# CDR edits to a nanobody against a Sordariaceae cupin-domain protein

The target is the Cupin 2 conserved barrel domain-containing protein from Sordariaceae.

Target sequence: MNLNLCTPGNAPSGYAHSASWFQQRVGQVIPIGTNGSTLQVLNLQNTATATPLANDCQDLSVIVFEGTVEVILQDVPVFTLSRGGHWAVGVGKECKVRNPHKRSKAILYVVGTLVRGTAE

Starting nanobody, with residues numbered sequentially along the chain: QVQLVESGGGLVQAGGSLRLSCAASGYTSSIDIMGWFRQAPGKEREGVAAMDFSGDTPLYADSVKGRFTISRDKGKNTVYLQMDSLKPEDTATYYCAARVIYFAGLSIIHWGQGTQVTVSS

This is the structural model for those sequences.
Amino acid sequence: MNLNLCTPGNAPSGYAHSASWFQQRVGQVIPIGTNGSTLQVLNLQNTATATPLANDCQDLSVIVFEGTVEVILQDVPVFTLSRGGHWAVGVGKECKVRNPHKRSKAILYVVGTLVRGTAE
Amino acid sequence: QVQLVESGGGLVQAGGSLRLSCAASGYTSSIDIMGWFRQAPGKEREGVAAMDFSGDTPLYADSVKGRFTISRDKGKNTVYLQMDSLKPEDTATYYCAARVIYFAGLSIIHWGQGTQVTVSS
């Protein structure tokens, strides 16, 4: 068994939650499966600085639930995505994300999945 | 910004003991796990022991169970590795690592610079 800092604890099984349940827990990292998968809800306001997304333990799948965001790689905006759009950030990679609109929020669902070998 | 400083490495005879320390400083309030890794020349870095801070739960690699003990000072972000019954196979550079949860979508593992442990036969 390869020990690492990404070892999950015992994850609960067989659970479901409503969208409103998650929205009451913005910013919290929530287990969503039995294999170390997690969900986190981000609420992005319009800011001058972009928010970094990176995880040394998990592949991140990011879904735009509401609003519009710019995805930024190496200080260059490369995608603009709205509701239903998604992208991935692999373990050890980084992107930044920004809400370019002053008058609306952007809500992202960030799903983390442990990379093979880190779950052991 | 988290800084990790290891200490306690050195040269020791087989069968002997060493105690490594790792002190974390800087943005330490969001550390949720700390651990020890080692790398011998020509080999991949491998995990040795880890301490989950939510329950102070230790985890060990099979090769060190019963010989090594990880512990933590209460109220501090300092972990120790007590290494007993050392073998020449334990010779390696030992690295401290900490996982920091900064905020939504930003979870980073920080590494120390390492301390040498040499076990002579």

Every structure and every binding outcome described here was computed; none was measured in an assay.

## F103Q/I108V/I109T

This variant changed three CDR3 residues of the starting design. Think of F103Q/I108V/I109T as a predicted downgrade to binding. In the starting design, the binder's F103 packed against target residues T51 and P52, while I109 packed on L5 and D56 and made a backbone hydrogen bond to D56. I108 made only light contact with A54 and D56. The model could not place the new side chains with confidence, so their contacts are unknown. A likely factor is that Q103 and T109 put polar groups where greasy ones had packed. The starting design remained the best so far.

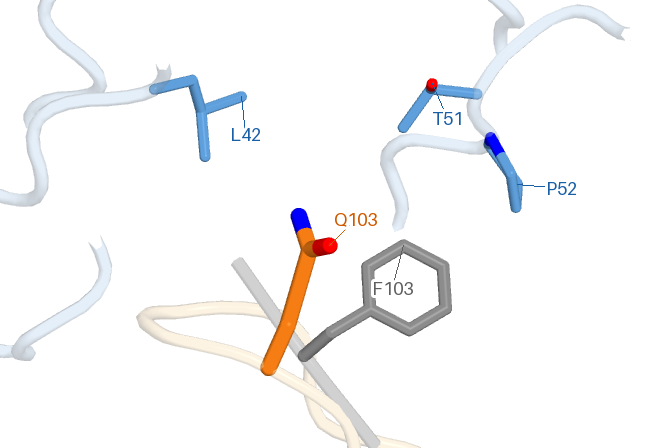
F103Q near target residues L42, T51 and P52, modelled on the earlier design's pose, with the old side chain in gray, the new one in orange and the target in blue. The close-ups each come from a single predicted structure, whose polar contacts are dashed; only those that persist from model to model count as bonds in the text.

## G105F/S107G/I109T

Again starting from the original nanobody, this variant combined three CDR3 mutations. All told, the G105F/S107G/I109T variant was predicted to bind the target more weakly. G105 had paired backbone to backbone with the target's A54 and made another backbone hydrogen bond to Q40. S107 had paired in the same way with A54 and D56, beside I109 and its contacts with L5 and D56. The variant's own interface was not resolved reliably. F105 introduced a large aromatic ring where there had been no side chain, which may have disturbed this close backbone pairing.

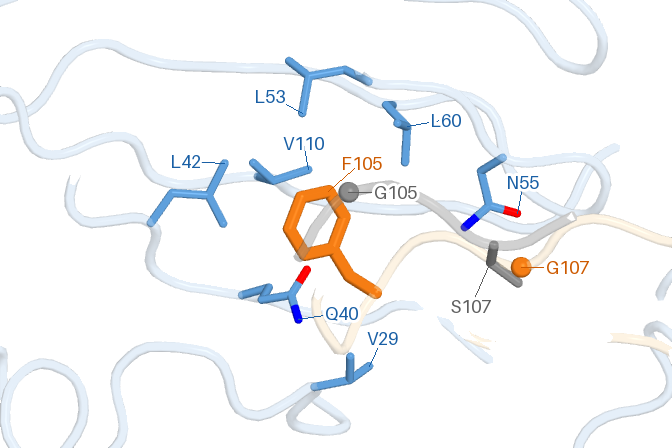
G105F and S107G, modelled on the earlier design's pose, near target residues V29, Q40, L42, L53, N55, L60 and V110.

## R99D/G105L/I108P

These three mutations also fell in CDR3 of the starting design. With R99D/G105L/I108P introduced, the predicted affinity of the binder for the target fell. The side chain of R99 had hydrogen-bonded to the backbone of the target's L5, and G105 had supplied its backbone bonds to Q40 and A54. I108 had been a minor contact. No trustworthy arrangement emerged for the replacements. R99D reversed a charge, and proline at 108 restricts the backbone, so either could plausibly have hurt, but the variant doesn't separate them from G105L. The starting design stayed in place.

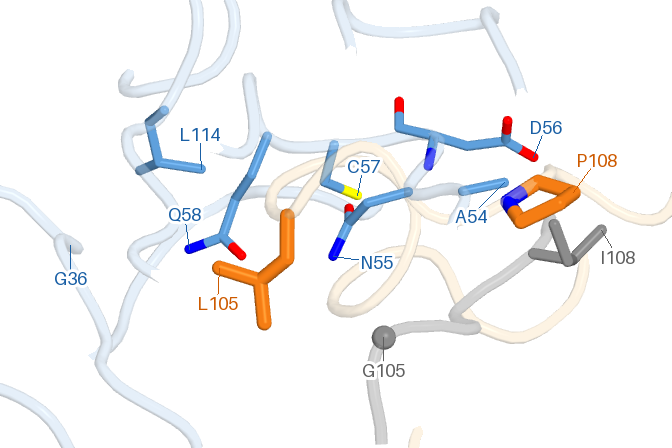
G105L and I108P, modelled on the earlier design's pose, near target residues G36, A54, N55, D56, C57, Q58 and L114.

## A50P/L59S/F103V

Here two CDR2 mutations joined one in CDR3, still on the starting design. Think of A50P/L59S/F103V as a downgrade to binding, by prediction. A50 had brushed against the target's L3 and L5, L59 had packed on L3 and T7, and F103 had covered T51 and P52. How the new residues would sit was left uncertain. L59S probably gave up greasy contact, since serine is smaller and polar, though its share of the loss cannot be isolated.

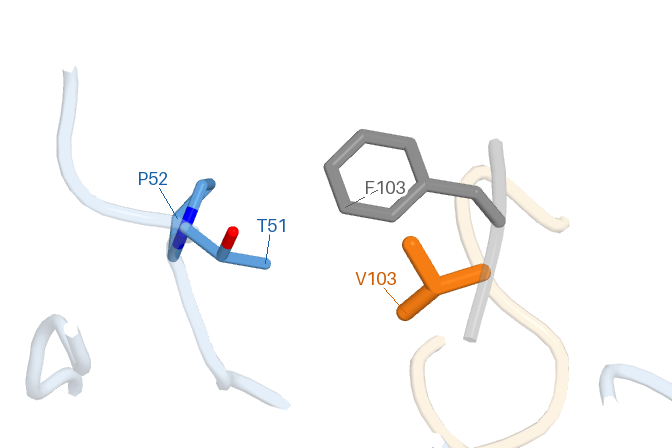
F103V, modelled on the earlier design's pose, near target residues T51 and P52.

## G55R/G105F/I109T

This variant of the starting design paired a CDR2 mutation, G55R, with G105F and I109T in CDR3. All told, the G55R/G105F/I109T variant was expected to bind the target more weakly. G55 had made no steady contact with the target, whereas G105 and I109 both belonged to the contact surface around Q40, A54, L5 and D56. The new contacts could not be read with confidence. Polar threonine is a poorer match than isoleucine for the greasy side chain of L5, which may explain part of the result. The starting design was still the best so far.

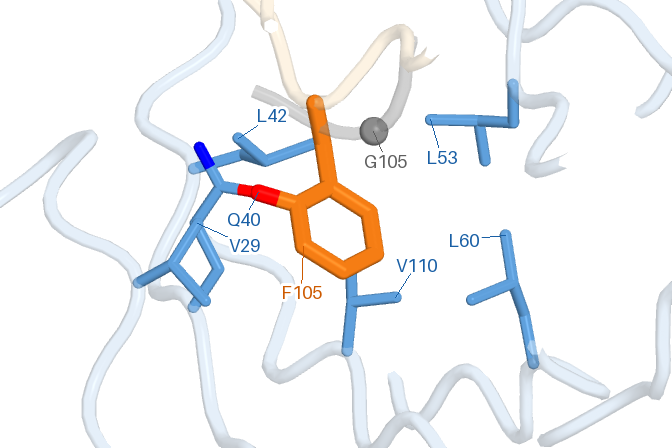
G105F near target residues V29, Q40, L42, L53, L60 and V110.

## S107G/I108K/I109T

Three consecutive CDR3 residues of the starting design changed together. With S107G/I108K/I109T introduced, the modelled affinity of the binder for the target fell. S107 and I109 had both hydrogen-bonded to the target through their backbones, S107 to A54 and D56 and I109 to D56. I108, between them, had made only slight contact. The predicted placement was too unsure to show what replaced these contacts. Glycine makes a chain more flexible, which may have loosened this stretch, but the three effects cannot be told apart.

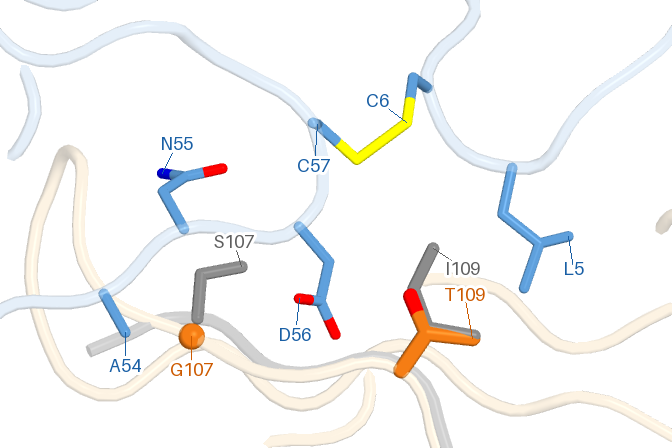
I109T and S107G, modelled on the earlier design's pose, near target residues L5, C6, A54, N55, D56 and C57.

## R99V/G105Y/I109K

This variant returned to three CDR3 contact positions in the starting design. Think of R99V/G105Y/I109K as a predicted downgrade to binding. R99V removed the side chain that had bonded to the backbone of the target's L5. I109K put a charge where isoleucine had packed on L5, and G105Y placed a bulky ring at the glycine facing Q40 and A54. The model gave no dependable view of the new contacts. Valine cannot form the hydrogen bond that arginine's side chain made, which is one probable cost among several.

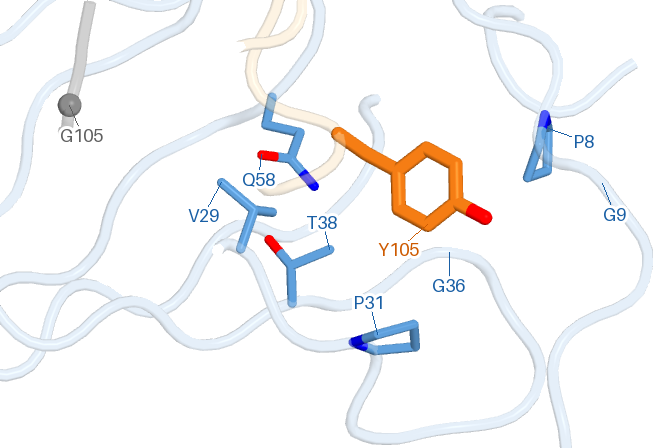
G105Y, modelled on the earlier design's pose, near target residues P8, G9, V29, P31, G36, T38 and Q58.

## A97W/S107M/I109R

All three mutations lay in CDR3, on the starting design. All told, the A97W/S107M/I109R variant was predicted to bind the target more weakly. A97 had only grazed the target's L5, S107 had paired through its backbone with A54 and D56, and I109 had packed on L5 and D56. The replacements had no reliably predicted position. All three are larger than the residues they replaced, so crowding is a reasonable suspicion. The starting design carried forward once more.

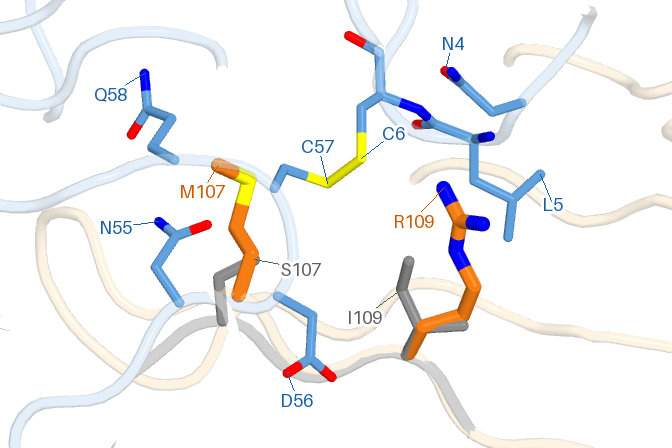
I109R and S107M, modelled on the earlier design's pose, near target residues N4, L5, C6, N55, D56, C57 and Q58.

## A104N/S107T/I108K

This variant made three CDR3 mutations in the starting design. With A104N/S107T/I108K introduced, the predicted affinity of the binder for the target rose. A104 had packed on the target's Q40 and L42; N104 touched those residues lightly, along with T51, P52 and L53. T107 kept the backbone bonds to A54 and D56 and added packing on N55, perhaps because threonine is slightly larger than serine. K108 stayed a light contact, now with D56 alone. Elsewhere, I101 packed on V29, F103 reached G27, and Y102 gained a backbone bond to Q40 as G105 lost its own. This variant became the best design so far.

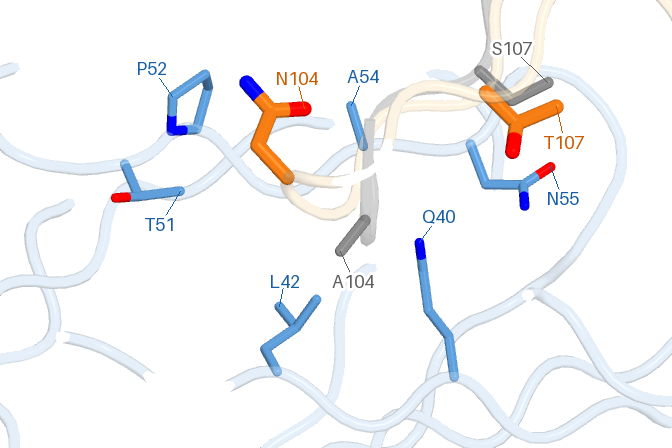
A104N and S107T near target residues Q40, L42, T51, P52, A54 and N55.

## I33M/L106I/T107G

Built on the new best design, this variant changed I33 in CDR1 and L106 and T107 in CDR3. Think of I33M/L106I/T107G as a large downgrade to binding, as modelled. I33 had packed on the target's L5, L106 on P52 and A54, and T107 on N55 while its backbone paired with A54 and D56. The new interface was not predicted with confidence. Glycine has no side chain to cover N55, a likely loss, though the other two mutations may have contributed. The A104N/S107T/I108K design was kept.

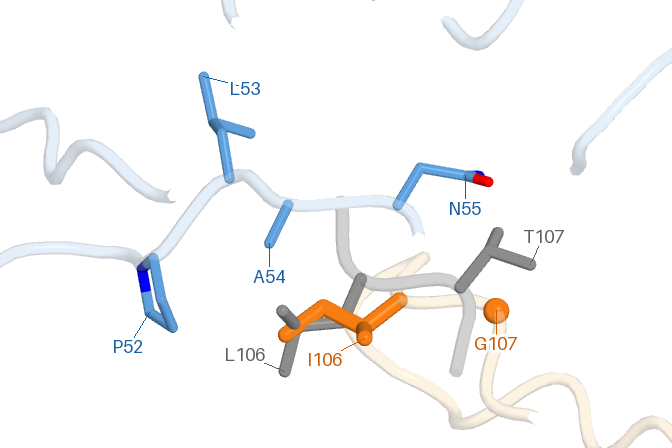
T107G and L106I near target residues P52, L53, A54 and N55.

## N104A/G105F/T107Y

This variant altered three CDR3 residues of the same best design, with N104A restoring the original alanine. All told, the N104A/G105F/T107Y variant was predicted to bind the target much more weakly. N104 had made light contacts from Q40 to L53, G105 had paired with A54 through its backbone, and T107 had combined backbone bonds with packing on N55. Where the substitutes would settle remained unclear. Two large aromatic residues arrived in a closely paired stretch, so crowding may be to blame.

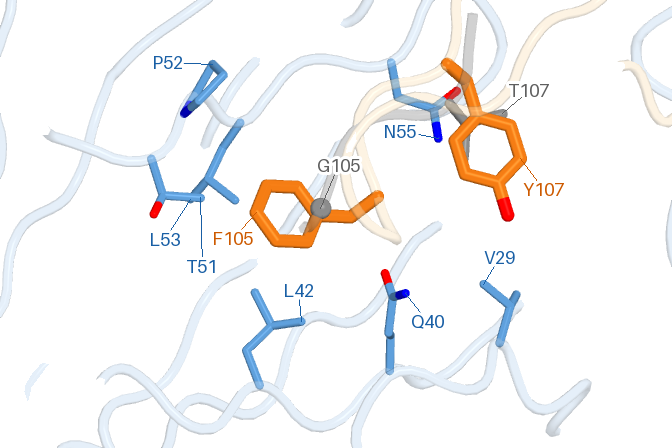
G105F and T107Y near target residues V29, Q40, L42, T51, P52, L53 and N55.

## S30G/G55R/G105T

Still on the A104N/S107T/I108K design, this variant changed one residue in each CDR. With S30G/G55R/G105T introduced, the affinity of the binder for the target rose, according to the prediction. T105 kept the backbone pairing with A54, packed on L42, T51 and L53, and used its side chain to hydrogen-bond to the backbone of P52. A small side chain that is partly polar and partly greasy seems to suit this spot. R55 only skimmed N10 and P12, and position 30 had no steady contact before or after. N104 gained a side-chain bond to the backbone of G27, and I33 and L59 gained packing on P8, while I101, Y102 and F103 lost contacts with V29, Q40 and G27. This became the best design so far.

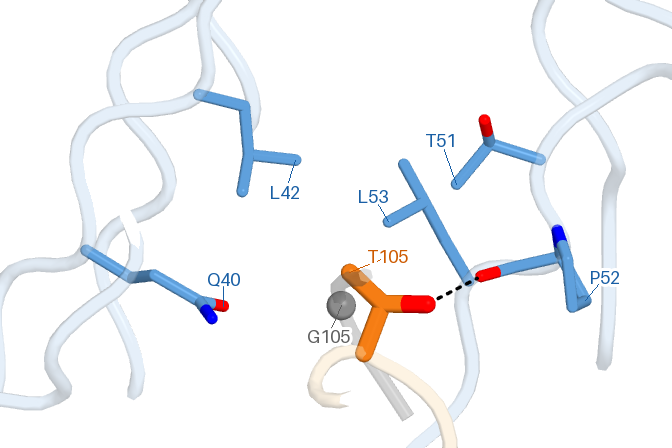
G105T near target residues Q40, L42, T51, P52 and L53.

## A50I/F103I/L106V

The newest best design received one CDR2 mutation and two in CDR3, all to branched greasy residues. Think of A50I/F103I/L106V as a predicted upgrade to binding. I50 packed on the target's L5, which A50 had only brushed, plausibly because isoleucine offers more greasy surface. I103 kept the packing on P52 that F103 had made. V106 packed on P52, where L106 had packed on A54. R99 also came to pack on L5, while I33 and L59 lost P8. The variant replaced its parent as the best design so far.

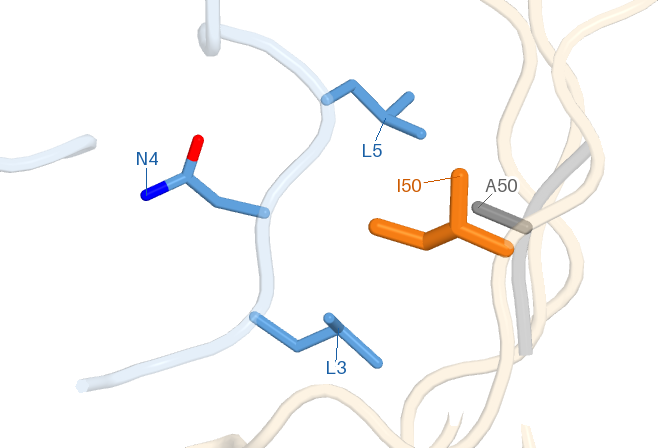
A50I near target residues L3, N4 and L5.

## G35P/I50L/I109G

This variant of the updated best design made one mutation in each CDR. All told, the G35P/I50L/I109G variant was predicted to bind the target far more weakly. G35 had lightly touched the target's L5, and I50 had packed on it. I109 had packed on L5, D56 and C57 as well as bonding to D56 through its backbone. No confident picture of the altered contacts was available. I109G removed a whole greasy side chain, a probable loss, but G35P may also have strained the binder. The A50I/F103I/L106V design was retained.

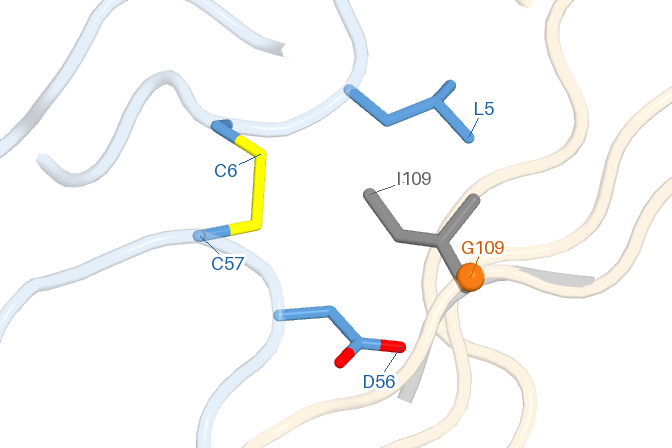
I109G, modelled on the earlier design's pose, near target residues L5, C6, D56 and C57.

## T105F/T107N/K108I

Three CDR3 mutations were made in that same best design. With T105F/T107N/K108I introduced, the predicted affinity of the binder for the target fell sharply. T105 had packed on L42, T51 and L53 and bonded to the backbone of P52; T107 had packed on N55; and K108 had packed on D56. The replacements could not be positioned reliably. Phenylalanine cannot make the side-chain hydrogen bond that threonine made, and isoleucine lacks the positive charge that lysine set beside acidic D56. Either loss could have mattered.

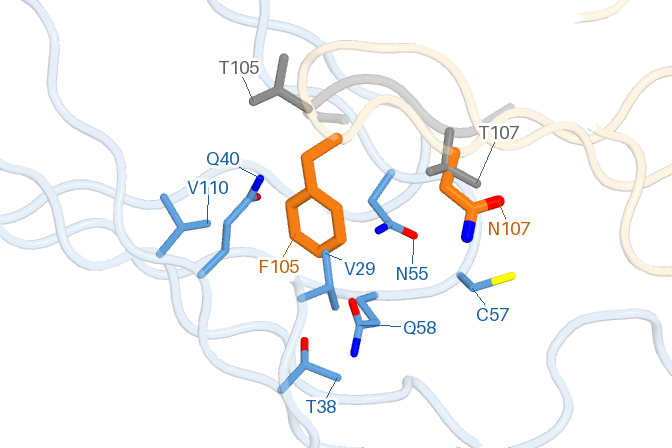
T105F and T107N near target residues V29, T38, Q40, N55, C57, Q58 and V110.

## The final design

The A50I/F103I/L106V variant finished as the overall best. It also carries A104N/S107T/I108K and S30G/G55R/G105T, and it was predicted to bind far better than the starting design. Confidence in its modelled interface is moderate.

Final nanobody sequence: QVQLVESGGGLVQAGGSLRLSCAASGYTSGIDIMGWFRQAPGKEREGVAIMDFSRDTPLYADSVKGRFTISRDKGKNTVYLQMDSLKPEDTATYYCAARVIYINTVTKIHWGQGTQVTVSS

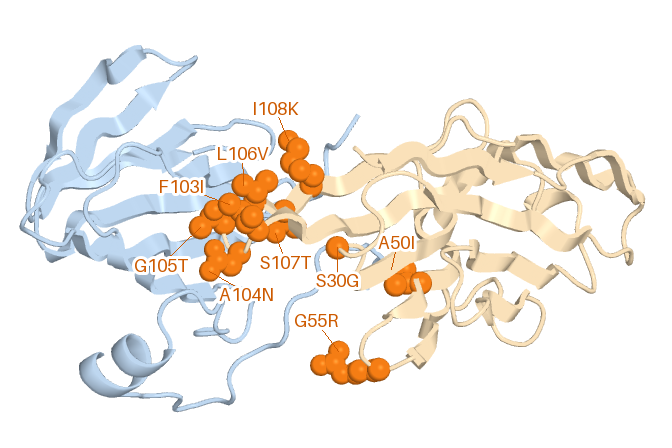
The whole final complex, with the target in pale blue, the binder in pale orange and the side chains that differ from the start shown as orange spheres.

## What this target wants from a binder

The predictions favor a CDR3 that pairs closely with the target's A54 to D56 strand edge while greasy residues cover L5 and P52. Position 109 should stay isoleucine: threonine, lysine, arginine and glycine all appeared in weaker variants, though always with other mutations. At 105, threonine is favored, and phenylalanine, tyrosine and leucine are best avoided. Threonine also looks best at 107, where glycine, methionine, tyrosine and asparagine did not appear in any improved variant.

Around P52, isoleucine at 103 and valine at 106 are favored, and around L5, isoleucine at 50. Keeping R99 is prudent, since both variants that replaced it were weaker. Asparagine at 104 can bond to the backbone of G27. Lysine at 108 suits acidic D56, but it appeared in both a weaker and a stronger variant, so it depends on its neighbors. Because every variant combined mutations, these preferences are starting points for single-mutation tests, not settled rules.